Mutating a nanobody against a molybdopterin synthase sulfur carrier

The most distinctive residue at this site is the target's last glycine, which carries the sulfur in this protein family. The target is the molybdopterin synthase sulfur carrier subunit from Marinagarivorans, and the binder is a nanobody.

Target sequence: MSSIKLCFFAALSESLGVRDENYPLDSTISLDALKKALTQRGQHWQALADPSILCAINQEMAAGNPDINPNDEVAFFPPVTGG

Starting nanobody: DVQLVESGGGLVQAGGSLRLSCAASGFIYDDPLNYWGRQAPGKGREWVSGIAYDSDFAAYASSVKGRFTISRDNAKNTLYLQMNNLKPEDTALYYCVKSVPRYDDDHTDYQDYAYWGQGTQVTVSS

A model of the two together, with the target as the first chain:
């Protein structure tokens, strides 16, 4: 019954075909576990496996592998890579 | 064609405030992401804050959250960073980044292309 809100931005949103979604979650999982579940959706979701993808939880950039709780907002941004 | 020019840096006492601006020219207007980054002397680049095109969603590095506020004025093609309660560890060259989506033909790889400003120096004295 509980969920989190997933948000995907810019090139990532276009690549995945999803801007945001409610993802069912009734107990705590790790960010790595969430990424793994999302990458299993299909080939084009493999972008989330790139370690340079930026993640924010409740508007704060994530460091390491934090826990995600029901009702959190989780955002994914494309990497900020310079030429 | 696309140029990003940062301004608003300077020397400020600890606890002070500065407002940085990043003006874009030649801007091609297709759902860009905008970021502020910084680089302290002898250190690597650090992501500071990013904001979505519609300004409903912004994110911050844990070291600046609660002190810095990112905003955008789409009519002026300008990105802002309000920096309050500045600390000596905030001393760095601050630069803006405009990310533009880039797809390969078969959608098997994700890539992103970025435009960079030259930066504006912020120095916080203790």

Every structure and binding effect here is computed, not measured. Numbering runs sequentially along each chain and follows no antibody scheme.

Initially, the binder's Leu33, Ala52 and Phe57 gather around target Phe9, while its Tyr35 and Trp116 meet Val80 and Gly82 in the target's tail. Binder Tyr60 forms backbone hydrogen bonds with target Gln59 and Met61. Each trial mutates the best nanobody so far, called the template.

1. D30H in CDR1 and P101T in CDR3 together are predicted to strengthen binding greatly. Position 30 has no stable contact before or after, and Thr101 only grazes target Ala11. Elsewhere, binder Tyr35 gains target Leu54, and binder Phe57 loses target Glu73. These small shifts hardly explain the gain, and neither mutation can be credited alone. Both enter the template.

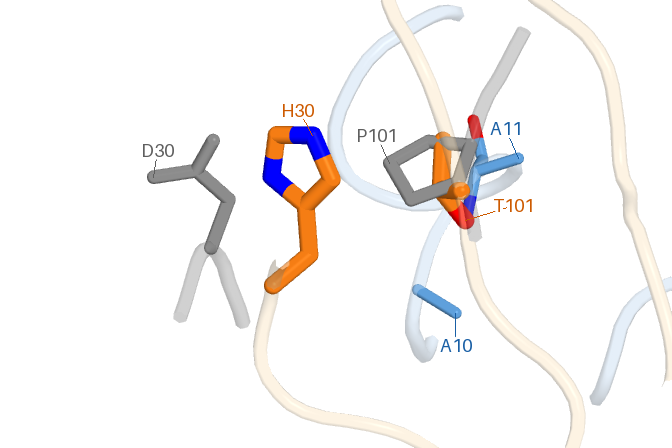
P101T and D30H are shown with target Ala10 and Ala11, with old side chains gray, new ones orange and target residues blue. Throughout, dashed lines are the polar contacts of just the one model drawn; the description keeps to bonds found in a majority of the models.

2. L33I in CDR1 with F57P in CDR2 underperforms badly in silico. In the template, Leu33 rests against target Ala10, Phe77 and Pro78, and Phe57 covers target Phe9, Gln59, Ala75 and Phe77. The variant cannot be placed reliably. Losing an aromatic ring from this hydrophobic patch is a plausible cause, though the branching of isoleucine may also matter.

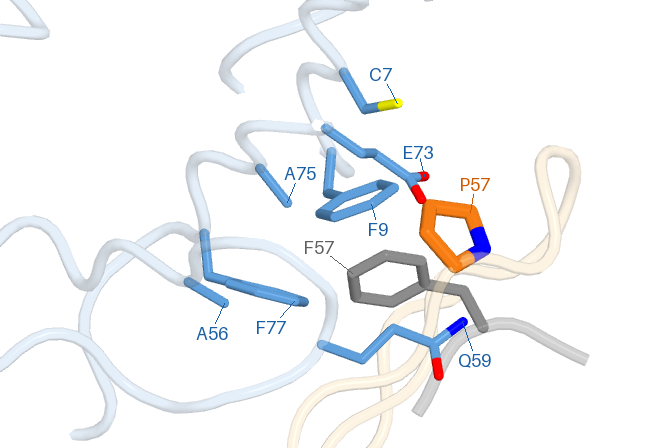
F57P is shown among target Phe9, Gln59, Ala75 and Phe77.

3. T101L in CDR3 is strongly disfavored by the calculation. Leucine lies against target Ala11 and Pro78, making more contact than threonine does, but the binder's Trp47 and Trp116 lose target Val80 and Gly82, respectively. The larger side chain may gain its local fit at the expense of the hold on the tail.

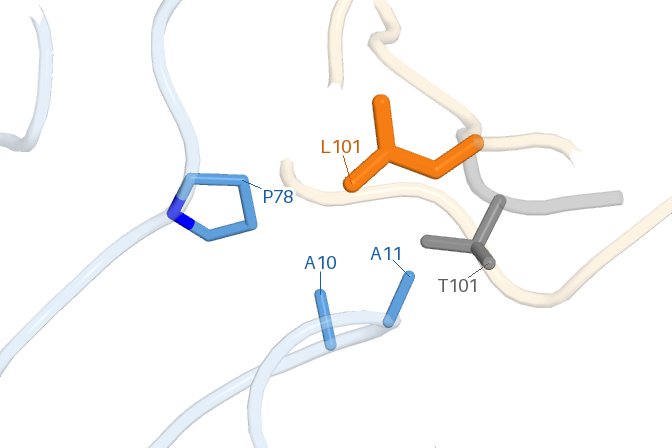
T101L appears beside target Ala10, Ala11 and Pro78.

4. Y113R and A114P, both in CDR3, are computed to be highly unfavorable. Tyr113 has no lasting contact, and Ala114 only brushes target Val80, Thr81 and Gly83. No dependable complex emerges for the variant. Proline could distort the base of the loop, but its effect cannot be separated from that of the arginine.

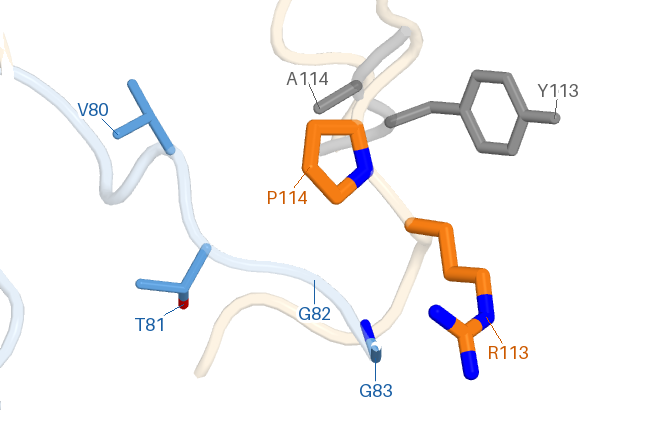
A114P and Y113R are shown with target Val80, Thr81, Gly82 and Gly83.

5. A59T in CDR2 plus Y103E in CDR3 is predicted to weaken binding sharply. Ala59 sits against target Gln59, while Tyr103 has no consistent partner in this template. The variant's placement is uncertain. A branched side chain might crowd the backbone pairing of neighboring binder Tyr60, although the glutamate could also be responsible.

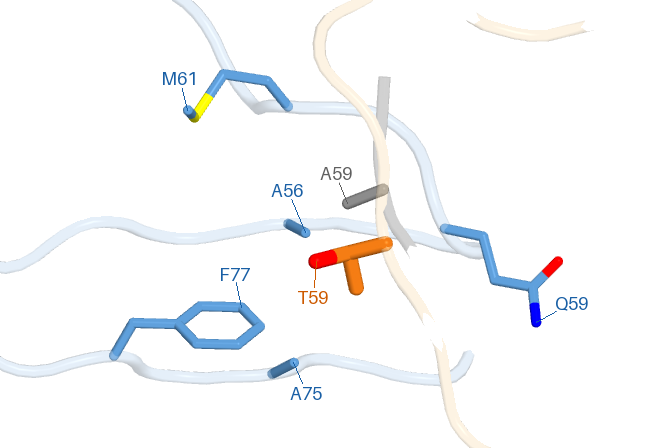
A59T is shown near target Gln59, Met61 and Phe77.

6. A52R in CDR2 underperforms the template by a wide margin in silico. Alanine's methyl group lies against target Phe9, and with arginine no convincing binding mode appears. There is probably too little room beside that ring for a long, charged side chain.

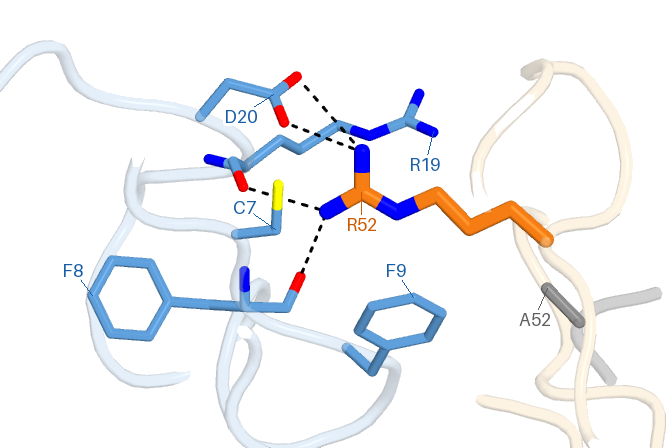
A52R appears with target Phe9, Arg19 and Asp20.

7. Y35G in CDR1 is heavily disfavored by the calculation. Tyrosine spans target Leu54 and Val80, whereas the glycine variant has no trustworthy pose. Removing the side chain likely leaves a gap between these hydrophobic residues and may loosen the nanobody itself.

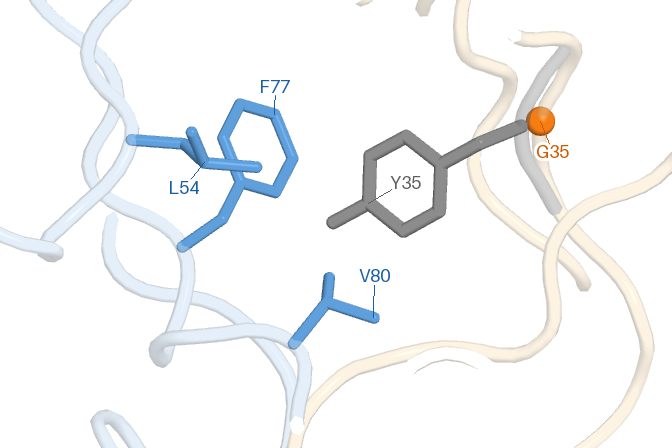
Y35G, laid onto the template's pose, is shown with target Leu54, Phe77 and Val80.

8. Y103D and Y110A in CDR3 are computed to be very unfavorable. Neither position contacts the target consistently in either model, and binder Asp54 even gains a salt bridge to target Arg19. The contacts do not account for this result.

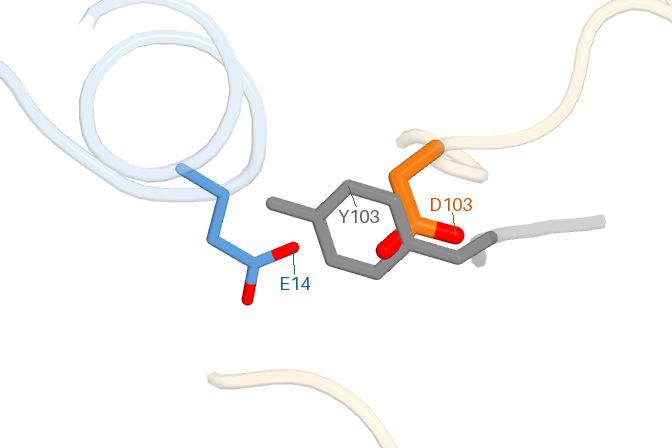
Y103D is shown with target Glu14, with the old binder laid onto the new pose.

9. L33M in CDR1 outperforms the template in silico. Methionine keeps leucine's partners, target Ala10, Phe77 and Pro78, and its flexible, unbranched chain may fit them more closely. Binder Lys65 also picks up target Gln59, and binder Thr108 reaches target Gln43. Met33 is carried forward.

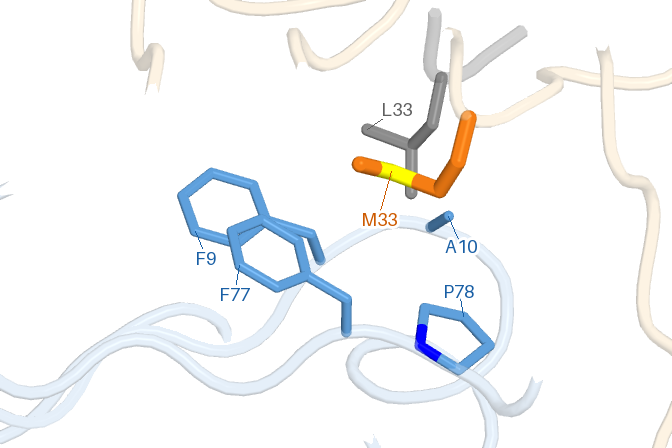
L33M is shown among target Phe9, Ala10, Phe77 and Pro78.

10. Y35T in CDR1 is predicted to weaken binding substantially. Threonine loses target Leu54 and scarcely reaches Val80. The binder's Trp47 and Ser99 also lose that valine, and its Asp112 drops a hydrogen bond to the backbone of target Thr81. Taken with Y35G, this suggests that a large side chain here helps seat the tail.

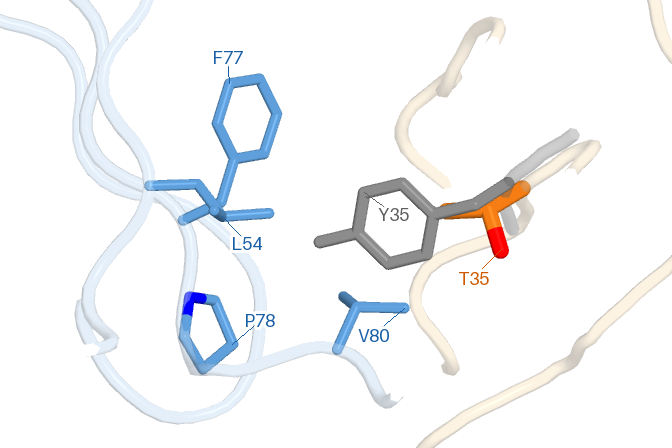
Y35T appears with target Leu54, Phe77, Pro78 and Val80.

11. Y35F in CDR1 with D112Y in CDR3 is strongly disfavored by the calculation. Phe35 retains target Leu54 and Val80. Tyr112, however, trades aspartate's hydrogen bonds with target Thr81 for contact with target Pro79, and binder His107 loses its bond to target Ser15. The lost polar contacts make D112Y the likelier cause, but Y35F is not tested alone.

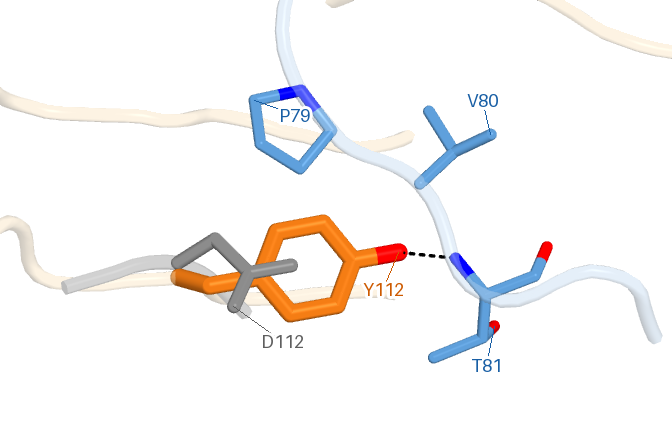
D112Y is shown beside target Pro79, Val80 and Thr81.

12. H107T in CDR3 is computed to be unfavorable. Histidine hydrogen-bonds to target Ser15 and leans on target His44, while threonine seems too short to reach either. Binder Tyr103, which meets target Ala11 and Leu12 in the current template, loses both, so His107 may help position this part of the loop.

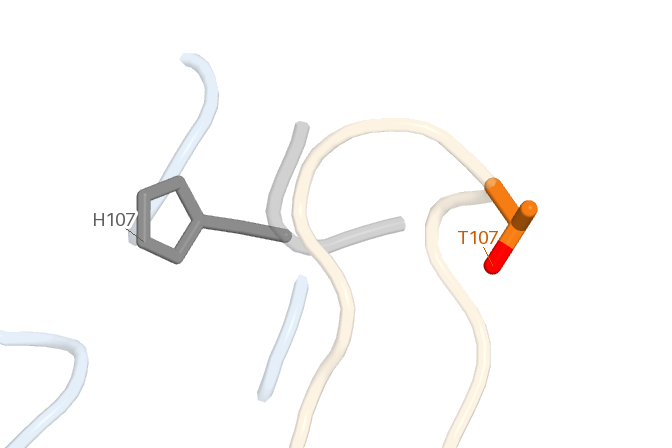
H107T is shown with the old binder laid onto the new pose and no target residue near enough to draw.

13. D54H and F57L in CDR2 underperform severely in silico. Histidine gives up aspartate's salt bridge with target Arg19. Leu57 keeps target Phe9 and adds Cys7, but loses Gln59, Ala75 and Phe77. Either the missing charge pair or the reduced hydrophobic coverage could explain the drop.

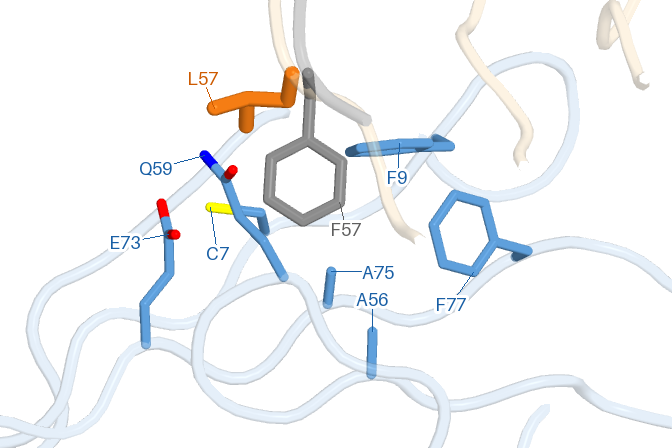
F57L appears among target Cys7, Phe9, Gln59, Ala75 and Phe77.

14. G50R in CDR2 is predicted to weaken binding greatly. Glycine makes only glancing contact with target Met61, and the arginine variant cannot be positioned with confidence. A bulky, charged group probably fits poorly so close to this nonpolar surface.

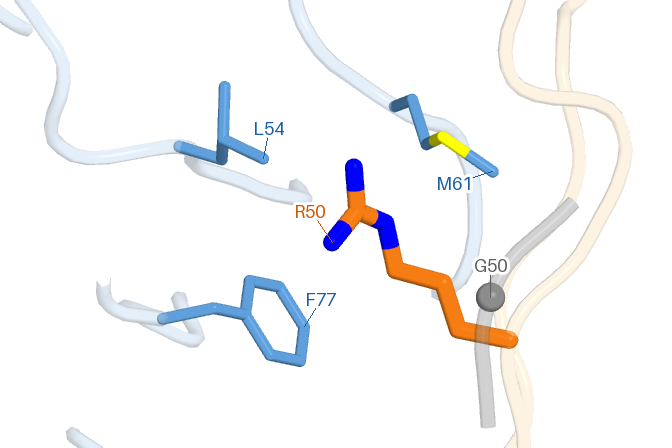
G50R is shown with target Leu54, Met61 and Phe77.

15. S55T in CDR2 and Y110Q in CDR3 are computed to be highly unfavorable. Position 55 remains peripheral, skimming target Phe9 and now Arg19. In this template, Tyr110 hydrogen-bonds to target Asp50 and lies against target Pro79, whereas glutamine hardly reaches them. The binder's Trp47 and Ser99 also lose target Val80. Removing the tyrosine looks like the larger change, though the pair leaves this unproven.

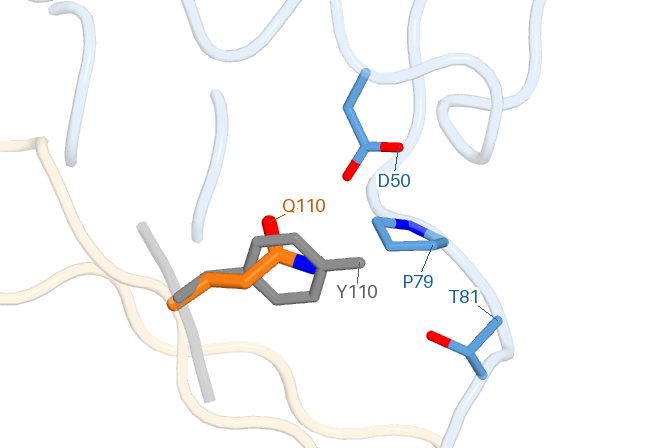
Y110Q appears beside target Asp50, Pro79 and Thr81.

16. D106S in CDR3 is about neutral in the calculation. Both side chains only graze target Gln43, which suggests that the charge contributes little. Binder Trp116 loses target Gly83 without evident cost. The template keeps Asp106.

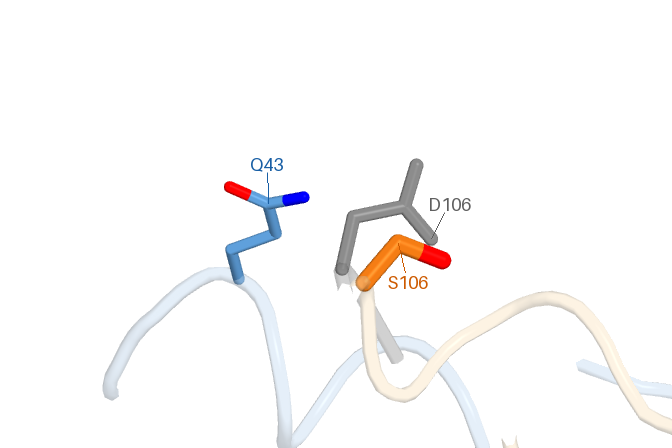
D106S is shown near target Gln43.

17. A59N in CDR2 is heavily disfavored by the calculation. Alanine fits against target Gln59, but asparagine yields no reliable complex. This single mutation supports what A59T could only suggest: space beside the paired backbones is probably tight.

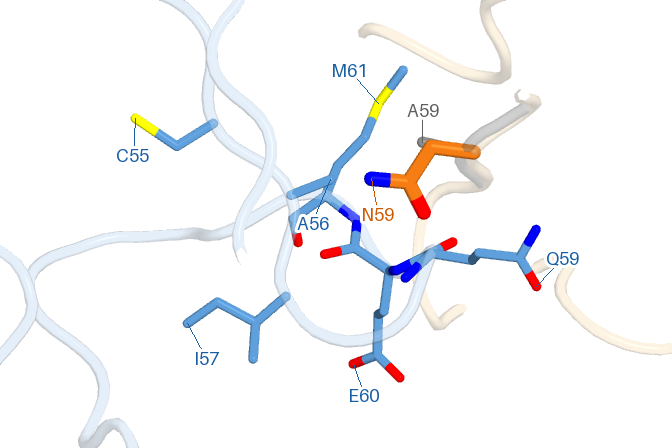
A59N, laid onto the template's pose, is shown with target Ala56, Gln59, Glu60 and Met61.

The best design is the one from trial 9, carrying D30H, L33M and P101T. It far outperforms the starting nanobody in silico, and its interface is predicted with moderate confidence.

Final sequence: DVQLVESGGGLVQAGGSLRLSCAASGFIYHDPMNYWGRQAPGKGREWVSGIAYDSDFAAYASSVKGRFTISRDNAKNTLYLQMNNLKPEDTALYYCVKSVTRYDDDHTDYQDYAYWGQGTQVTVSS

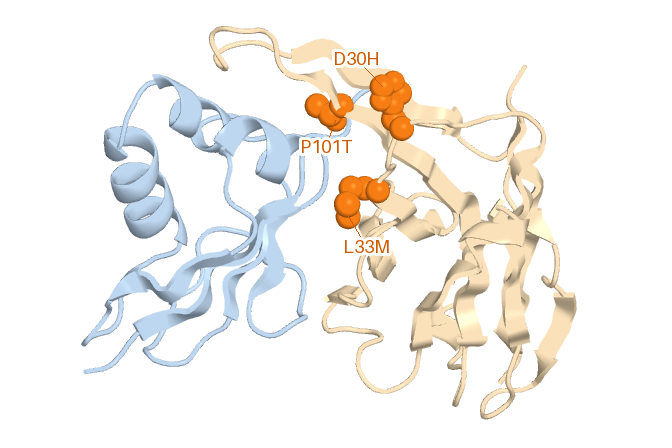
The final complex shows the target in pale blue and the binder in pale orange, with the D30H, L33M and P101T side chains as orange spheres.

Against this target, the predictions favor hydrophobic cover over Phe9 and Phe77, supplied by the binder's flexible Met33 and aromatic Phe57. They also favor a large ring at binder position 35, which joins Trp47 against target Leu54 and Val80. Binder positions 50, 52 and 59 appear to need small side chains, with the backbone of Tyr60 left free to pair with the target.

Around that core, the favored model links binder His107 to target Ser15. Evidence from paired mutations also supports keeping the binder's Asp54, Tyr110 and Asp112 for target Arg19, Asp50 and Thr81, respectively. The calculations argue against arginine at binder positions 50 or 52, asparagine at 59, leucine at 101 and a small residue at 35. Added contacts alone are a poor guide, because several disfavored variants gain some while losing their hold on the target's tail.